# Side-chain changes in a minibinder against calglandulin

The starting design is a 93-residue, four-helix minibinder that meets its target, calglandulin from Toxicofera, mainly through helices 1, 2 and 4.

Starting design: SRAFIRRLLRSLDRGIASGRLDPRNGAVVFAMLFPRADGETYAEALPVVERFLERTRAQLAAAASSDDDDDDDDDVERVANTLLSLRRLFRRR

Target: MANRLSEDDIREFKDAFALFDQDGDGLITPKEVVTVMRSLGKNPTESEVRSIIGEIEAYKGKVDFPRFLSLMGRRTRNSDTEEEIRAAFRVFDRDGDGYVNTAELRHVLTVIGEKLTDEEVKLLTKEMDRKGDGKVNYEEFARIMVEK

In silico complex, binder last:
């Protein structure tokens, strides 16, 4: 099957790297390297993370874009995009039980300036509240988002 | 419907442009609208996600100049990571 790698993919890598290049000197820290790798589809194991960090610290303590691309070429597990989606909802999960009530999500929508009807809120949360009990299982929802 | 999705996208875009909207709240809304969108609205969502990423980039740049080790920097990095993941999902559709 032909490779579908695009200029958009390379641009995504560059944009992600640049997002963490805080002082604009073209370098990012070891912690930032791992974070960017995860956002771009890698999910290195704990052992791989330690290896990557150690390698960077042994060299110059920071990484430029060409070096970052070399690290992206390493064989590592794919990023768990599912976990990143879960993290977005976890901010609103005060009990830490994997659920957010739909009232809290409705509040988020009012913050963006939308006064949604009950039907509109129900439509948005339908995939997340399959039981219809007003509790959104975002752990399951995140999995469904990634698998589609 | 597309009209509903477009309405939400306009509100997100205005909120981020005005500076009143926390990108974290936007990330959750993008996630909520993802299963409702279609090919046209996925494409229309991408520029709005990019604006959220630009705002997050500006926040990271401001944090770098503040010379502190505050937990706020970790939160901004986390939001950026979520937005990048959402952009990837929207783009693949």
């Amino acid at each position: 099957m032909a490779n579908r790698l695009s200029e958009d993919d390379i641009r995504e890598f560059k944009d992600a790297f640049a997002l963490f290049d805080q002082d604009g000197d073209g370098l990012i820290t070891p912690k930032e390297v791992v974070t960017v790798m995860r956002s771009l589809g890698k999910n290195p194991t704990e052992s791989e993370v330690r290896s990557i960090i150690g390698e960077i610290e042994a060299y110059k303590g920071k990484v430029d874009f060409p070096r970052f691309l070399s690290l992206m070429g390493r064989r590592t597990r794919n990023s768990d995009t599912e976990e990143e989606i879960r993290a977005a909802f976890r901010v609103f999960d005060r009990d830490g039980d994997g659920y957010v009530n739909t009232a809290e999500l409705r509040h988020v929508l009012t913050v963006i300036g939308e006064k949604l009807t009950d039907e509109e809120v129900k439509l948005l949360t339908k995939e997340m509240d399959r039981k219809g009990d007003g509790k959104v299982n975002y752990e399951e929802f995140a999995r469904i988002m990634v698998e589609k | 419907s597309r009209a509903f999705i477009r309405r939400l996208l306009r509100s997100l875009d205005r909120g981020i442009a005005s500076g009143r909207l926390d990108p974290r709240n936007g990330a959750v809304v993008f996630a909520m609208l993802f299963p409702r969108a279609d090919g046209e609205t996925y494409a229309e969502a991408l520029p709005v996600v990019e604006r959220f990423l630009e705002r997050t980039r500006a926040q990271l740049a401001a944090a770098a100049s503040s010379d502190d080790d505050d937990d706020d920097d970790d939160d901004v990095e986390r939001v950026a990571n979520t937005l990048l993941s959402l952009r990837r999902l929207f783009r693949r559709r």

Binder helix 2 lays V28, V29, A31 and M32 against a hydrophobic surface that includes target F89, F92, L109 and M145. Helix 1 covers target I112, E114 and L124, while helix 4 reaches from target E12 to I85. All structures and outcomes are computed predictions, unconfirmed by experiment. Each candidate alters the working design, the best binder so far.

## 1. F4M/R57E/R91E

Binder F4 touches target L116, E120, L123 and L124, binder R57 touches target L19, and binder R91 pairs with target D9 and E12. The predicted effect on binding is a wash. The pose shifts, with M4 keeping only target E120, E57 pairing with target R67, and E91 disengaging. Gains may offset losses, and the starting design stays.

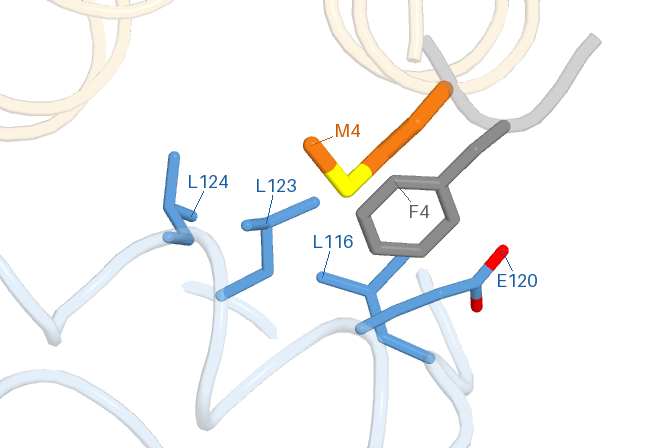
F4M beside target L116, E120, L123 and L124, with the old side chain gray, the new one orange and target residues blue. Each close-up shows one of several predicted models, with close polar atoms joined by dashes; the text goes by what most predictions agree on, which may be fewer bonds.

## 2. N25H/R93Q

N25 in helix 2 touches target V108, and the binder's terminal R93 hydrogen-bonds to the backbone of target K148. The changes leave a stronger predicted binder, which becomes the working design. H25 reaches target F92, V108 and V111, whereas Q93 only grazes target K148. The ring's broader hydrophobic contact is a plausible cause, though it is not tested alone.

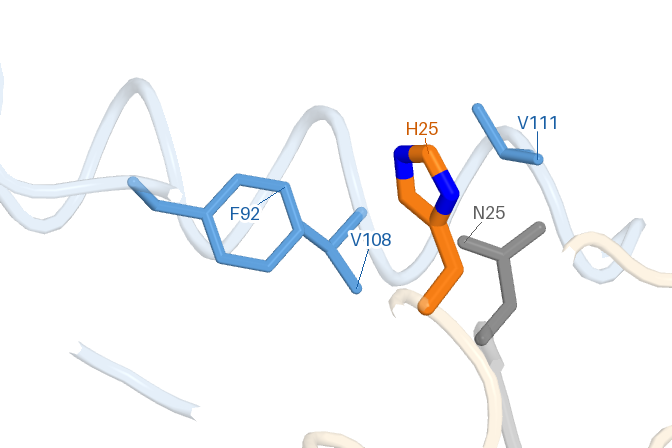
N25H with target F92, V108 and V111.

## 3. F34I/L60I

F34 in helix 2 rests on target M145 and K148; L60 in helix 3 now has no regular partner. The variant is predicted to bind less strongly than the working design and is dropped. I34 retains only target M145, and I60 finds target F20 and Q22. The shifted pose separates binder A31 and L89 from target M145, which may outweigh that gain.

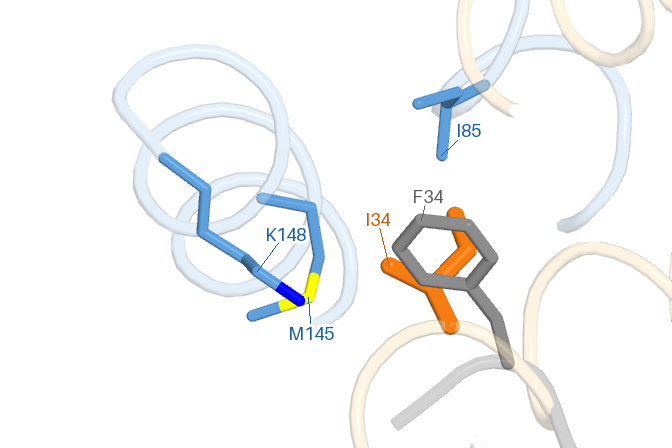
F34I with target I85, M145 and K148.

## 4. P35A/S85L

P35 in helix 2 touches target F141, and S85 in helix 4 touches target T81. Impaired binding is predicted, so neither change is kept. A35 adds a backbone hydrogen bond to target K148 and L85 reaches target I85, but binder V29 loses target I112 and binder T82 loses its bond to target E84. The bulkier leucine or the loss of proline's rigidity may cause the accompanying shift in pose.

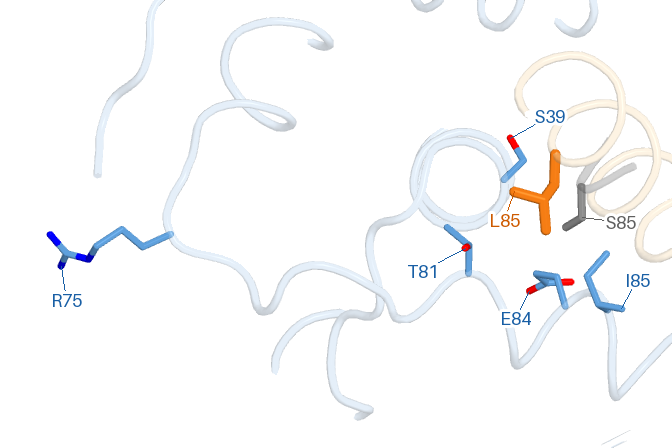
S85L with target T81, E84 and I85.

## 5. R7M/L12Y

In helix 1, R7 forms salt bridges with target E114 and E120, and L12 touches target I112. The pair leaves a weaker predicted binder and is set aside. The pose moves; Y12 still meets target I112, and M7 lies against target E114. Losing a positive charge beside two glutamates is a likely cost.

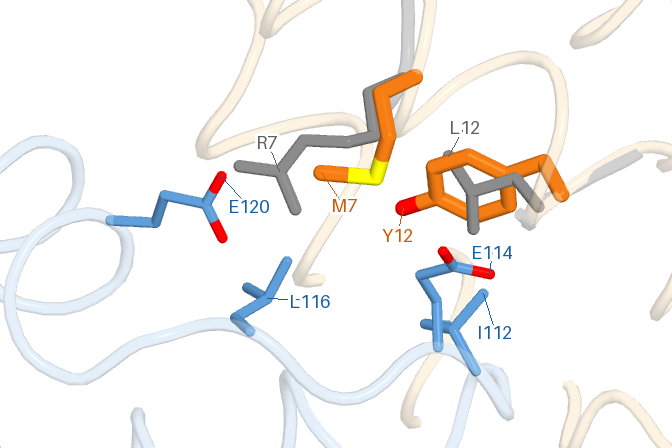
R7M/L12Y near target I112, E114 and E120, with the old binder superposed on the new pose.

## 6. A31K/R92S

A31 in helix 2 sits against target F89 and M145; R92 in helix 4 has no lasting contact. The variant is predicted to bind far less strongly and is discarded. No reliable pose emerges, so new contacts cannot be assigned. A long, charged lysine probably suits alanine's hydrophobic site poorly.

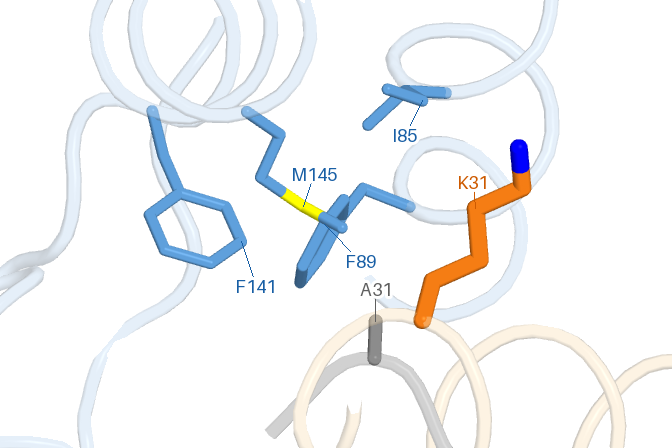
A31K with target I85, F89, F141 and M145.

## 7. R36M/L60M

R36 in helix 2 touches target L123 and pairs with target E127, while binder L60 lacks a stable partner. The computed result is a wash, and the working design stands. In a shifted pose, M36 meets target L123 and L124, and M60 meets target F20. Added nonpolar contact may compensate for the lost salt bridge.

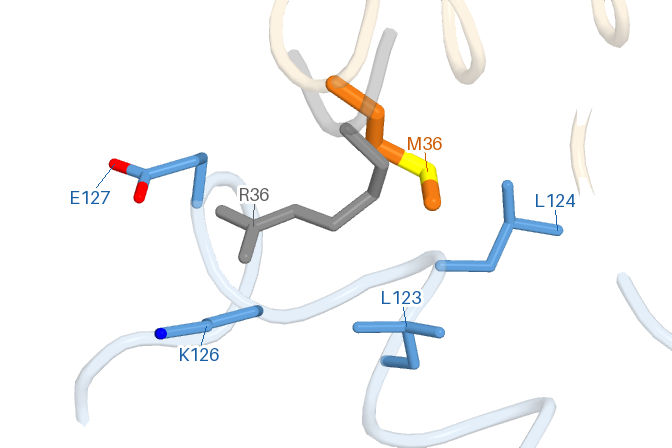
R36M with target L123, L124 and E127.

## 8. V76I/R92E

Neither V76 nor R92, both in helix 4, contacts the target consistently. The changes yield a stronger predicted binder and are carried forward. Neither new side chain engages the target, but binder R57 gains a salt bridge to target E12 and a hydrogen bond to the backbone of target S39. The effect may be indirect, as contacts at the changed positions do not explain it.

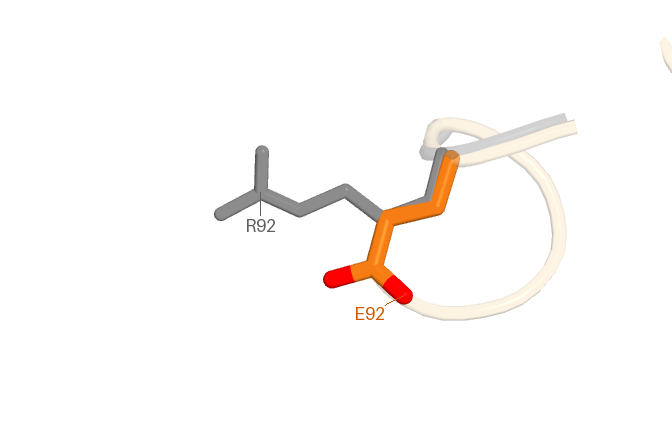
R92E with the old binder superposed on the new pose and no target residue near enough to draw.

## 9. A31I/R78L

Binder A31 touches target F89 and M145; R78 in helix 4 pairs with target E83 and E84 and touches target A87. The variant is expected to bind less strongly and is not kept. I31 adds target I85 and F141, L78 retains only target A87, and binder T82 loses packing against target E84 and A88. Lost salt bridges, crowding at position 31, or both could be responsible.

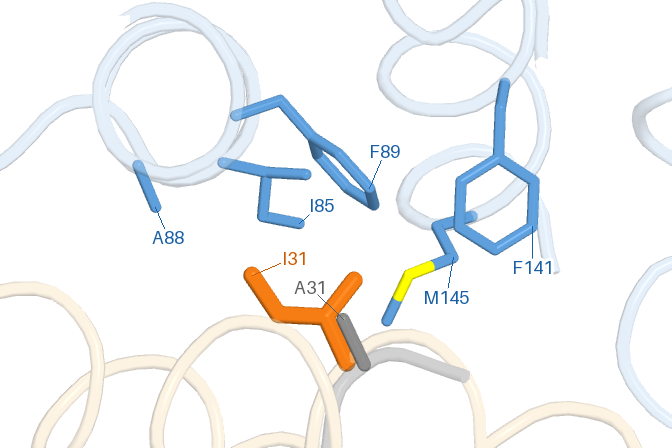
A31I with target I85, F89, F141 and M145.

## 10. A31I/L89N

Binder A31 again starts against target F89 and M145, while L89 in helix 4 touches target T81 and M145. A large impairment is predicted, and the pair is rejected. I31 meets target I85, F89 and F141, N89 disengages, and neither holds target M145. The steeper fall than in candidate 9 suggests that, alongside A31I, a polar residue at 89 costs more than R78L.

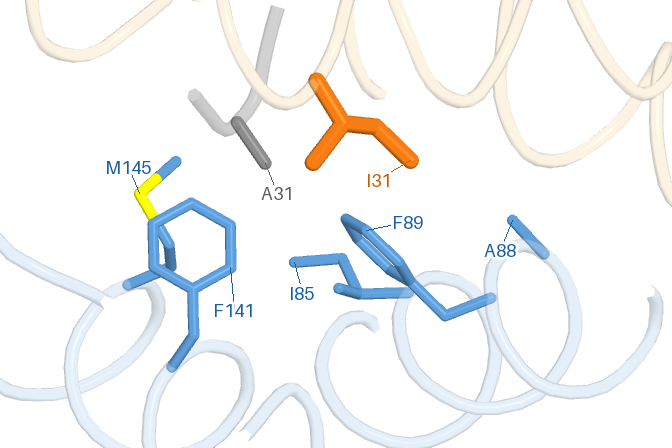
A31I amid target I85, A88, F89, F141 and M145.

## 11. A64N/T82D

A64 in helix 3 touches target F20; T82 in helix 4 touches target A88 and hydrogen-bonds to the backbone of target E84. The changes leave a far weaker predicted binder and are dropped. The binder cannot be placed with confidence. Repulsion between aspartate and target E84 is plausible, although a polar asparagine beside target F20 may contribute.

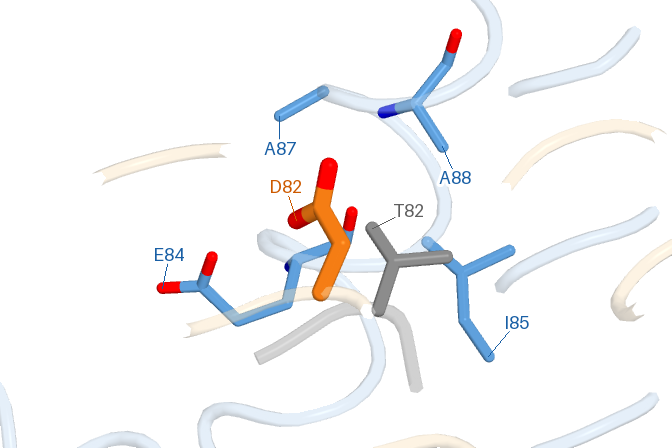
T82D with target E84, I85, A87 and A88.

## 12. F4L/P35W/E77I

Binder F4 touches target L116, E120, L123 and L124, binder P35 touches target E127 and F141, and binder E77 touches target R38. The variant is predicted to bind more strongly and becomes the working design. W35 keeps proline's partners and adds target M128, I144 and K148, with a backbone hydrogen bond to the last. L4 gives up target L116, and I77 still meets target R38. The broad indole likely fills space that proline leaves open, though its contribution is not isolated.

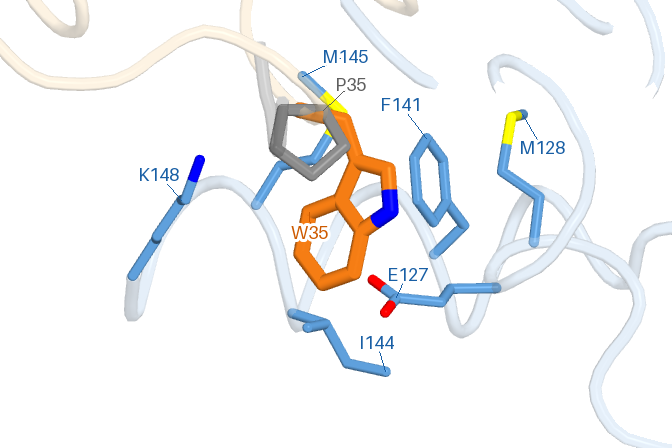
P35W with target E127, M128, F141, I144 and K148.

## 13. I77L/R87P/R88I

Along helix 4, I77 touches target R38, R87 pairs with target E12, and R88 hydrogen-bonds to target T81. The prediction is a large impairment, so the working design stays. All three positions disengage, and the displaced pose also costs helix 2 contacts. Proline may distort helix 4, compounding the loss of polar interactions.

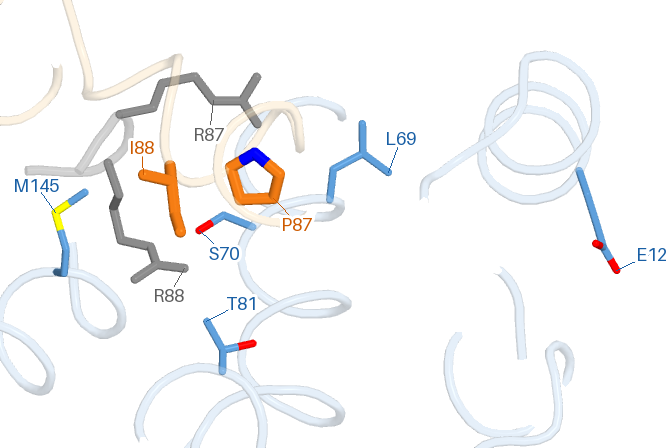
R87P/R88I with target E12, T81 and M145.

## 14. L21H/V29T/L89Y

Binder loop residue L21 touches target I112, binder V29 touches target L109 and I112, and binder L89 touches target T81. The changes leave a far weaker predicted binder and are discarded. H21 loses contact, T29 and Y89 keep their partners, and binder R88 loses its hydrogen bond to target T81. Added polarity at three formerly aliphatic positions may explain the decline.

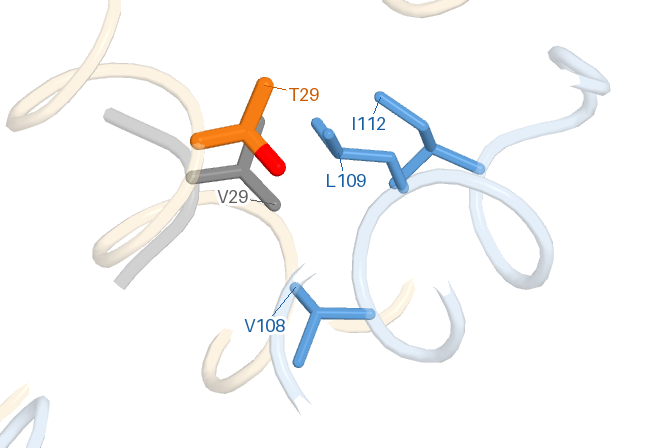
V29T with target V108, L109 and I112.

## 15. R14K/A27R

R14 in helix 1 pairs with target E114, and A27 in helix 2 just brushes target A88. The variant is predicted to bind about as strongly as the working design, which is retained. K14 loses the salt bridge while R27 settles against target A88, possibly an even exchange.

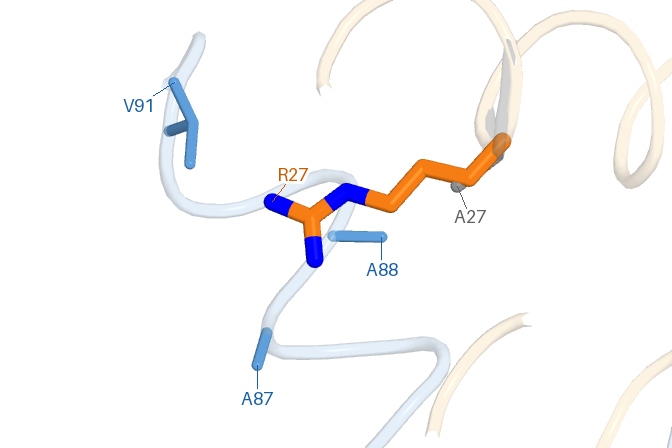
A27R with target A87, A88 and V91.

## Final design and target preferences

The best design is candidate 12, which carries F4L/N25H/P35W/V76I/E77I/R92E/R93Q. It is predicted to bind far better than the start, with a confidently modelled interface.

Final design: SRALIRRLLRSLDRGIASGRLDPRHGAVVFAMLFWRADGETYAEALPVVERFLERTRAQLAAAASSDDDDDDDDDIIRVANTLLSLRRLFREQ

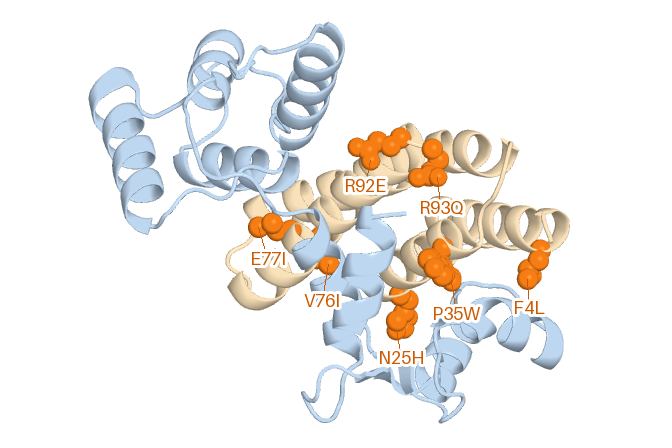
The final complex, with the target pale blue, the binder pale orange and side chains that differ from the start as orange spheres.

Because every candidate combines changes, preferences at single positions are inferences. The predictions favor a hydrophobic face on binder helix 2, with V28, V29 and M32 covering the surface around target F89 and L109, and a small alanine at 31. They favor rings around this core: histidine at 25 against target F92, V108 and V111, phenylalanine at 34 against target M145, and tryptophan at 35 against target M128, F141 and I144.

On the flanking helices, the predictions favor arginine facing target acids at binder positions 7, 57 and 87, and probably 78. They also favor neutral threonine at 82, a hydrogen-bonding arginine at 88 and leucine at 89. Binder position 4 appears to accept several nonpolar side chains, and the salt bridges from 14 and 36 seem replaceable. The predictions argue against bulk or charge at 31, negative charge at 82, proline within helix 4, and more polar side chains at 21, 29 and 89.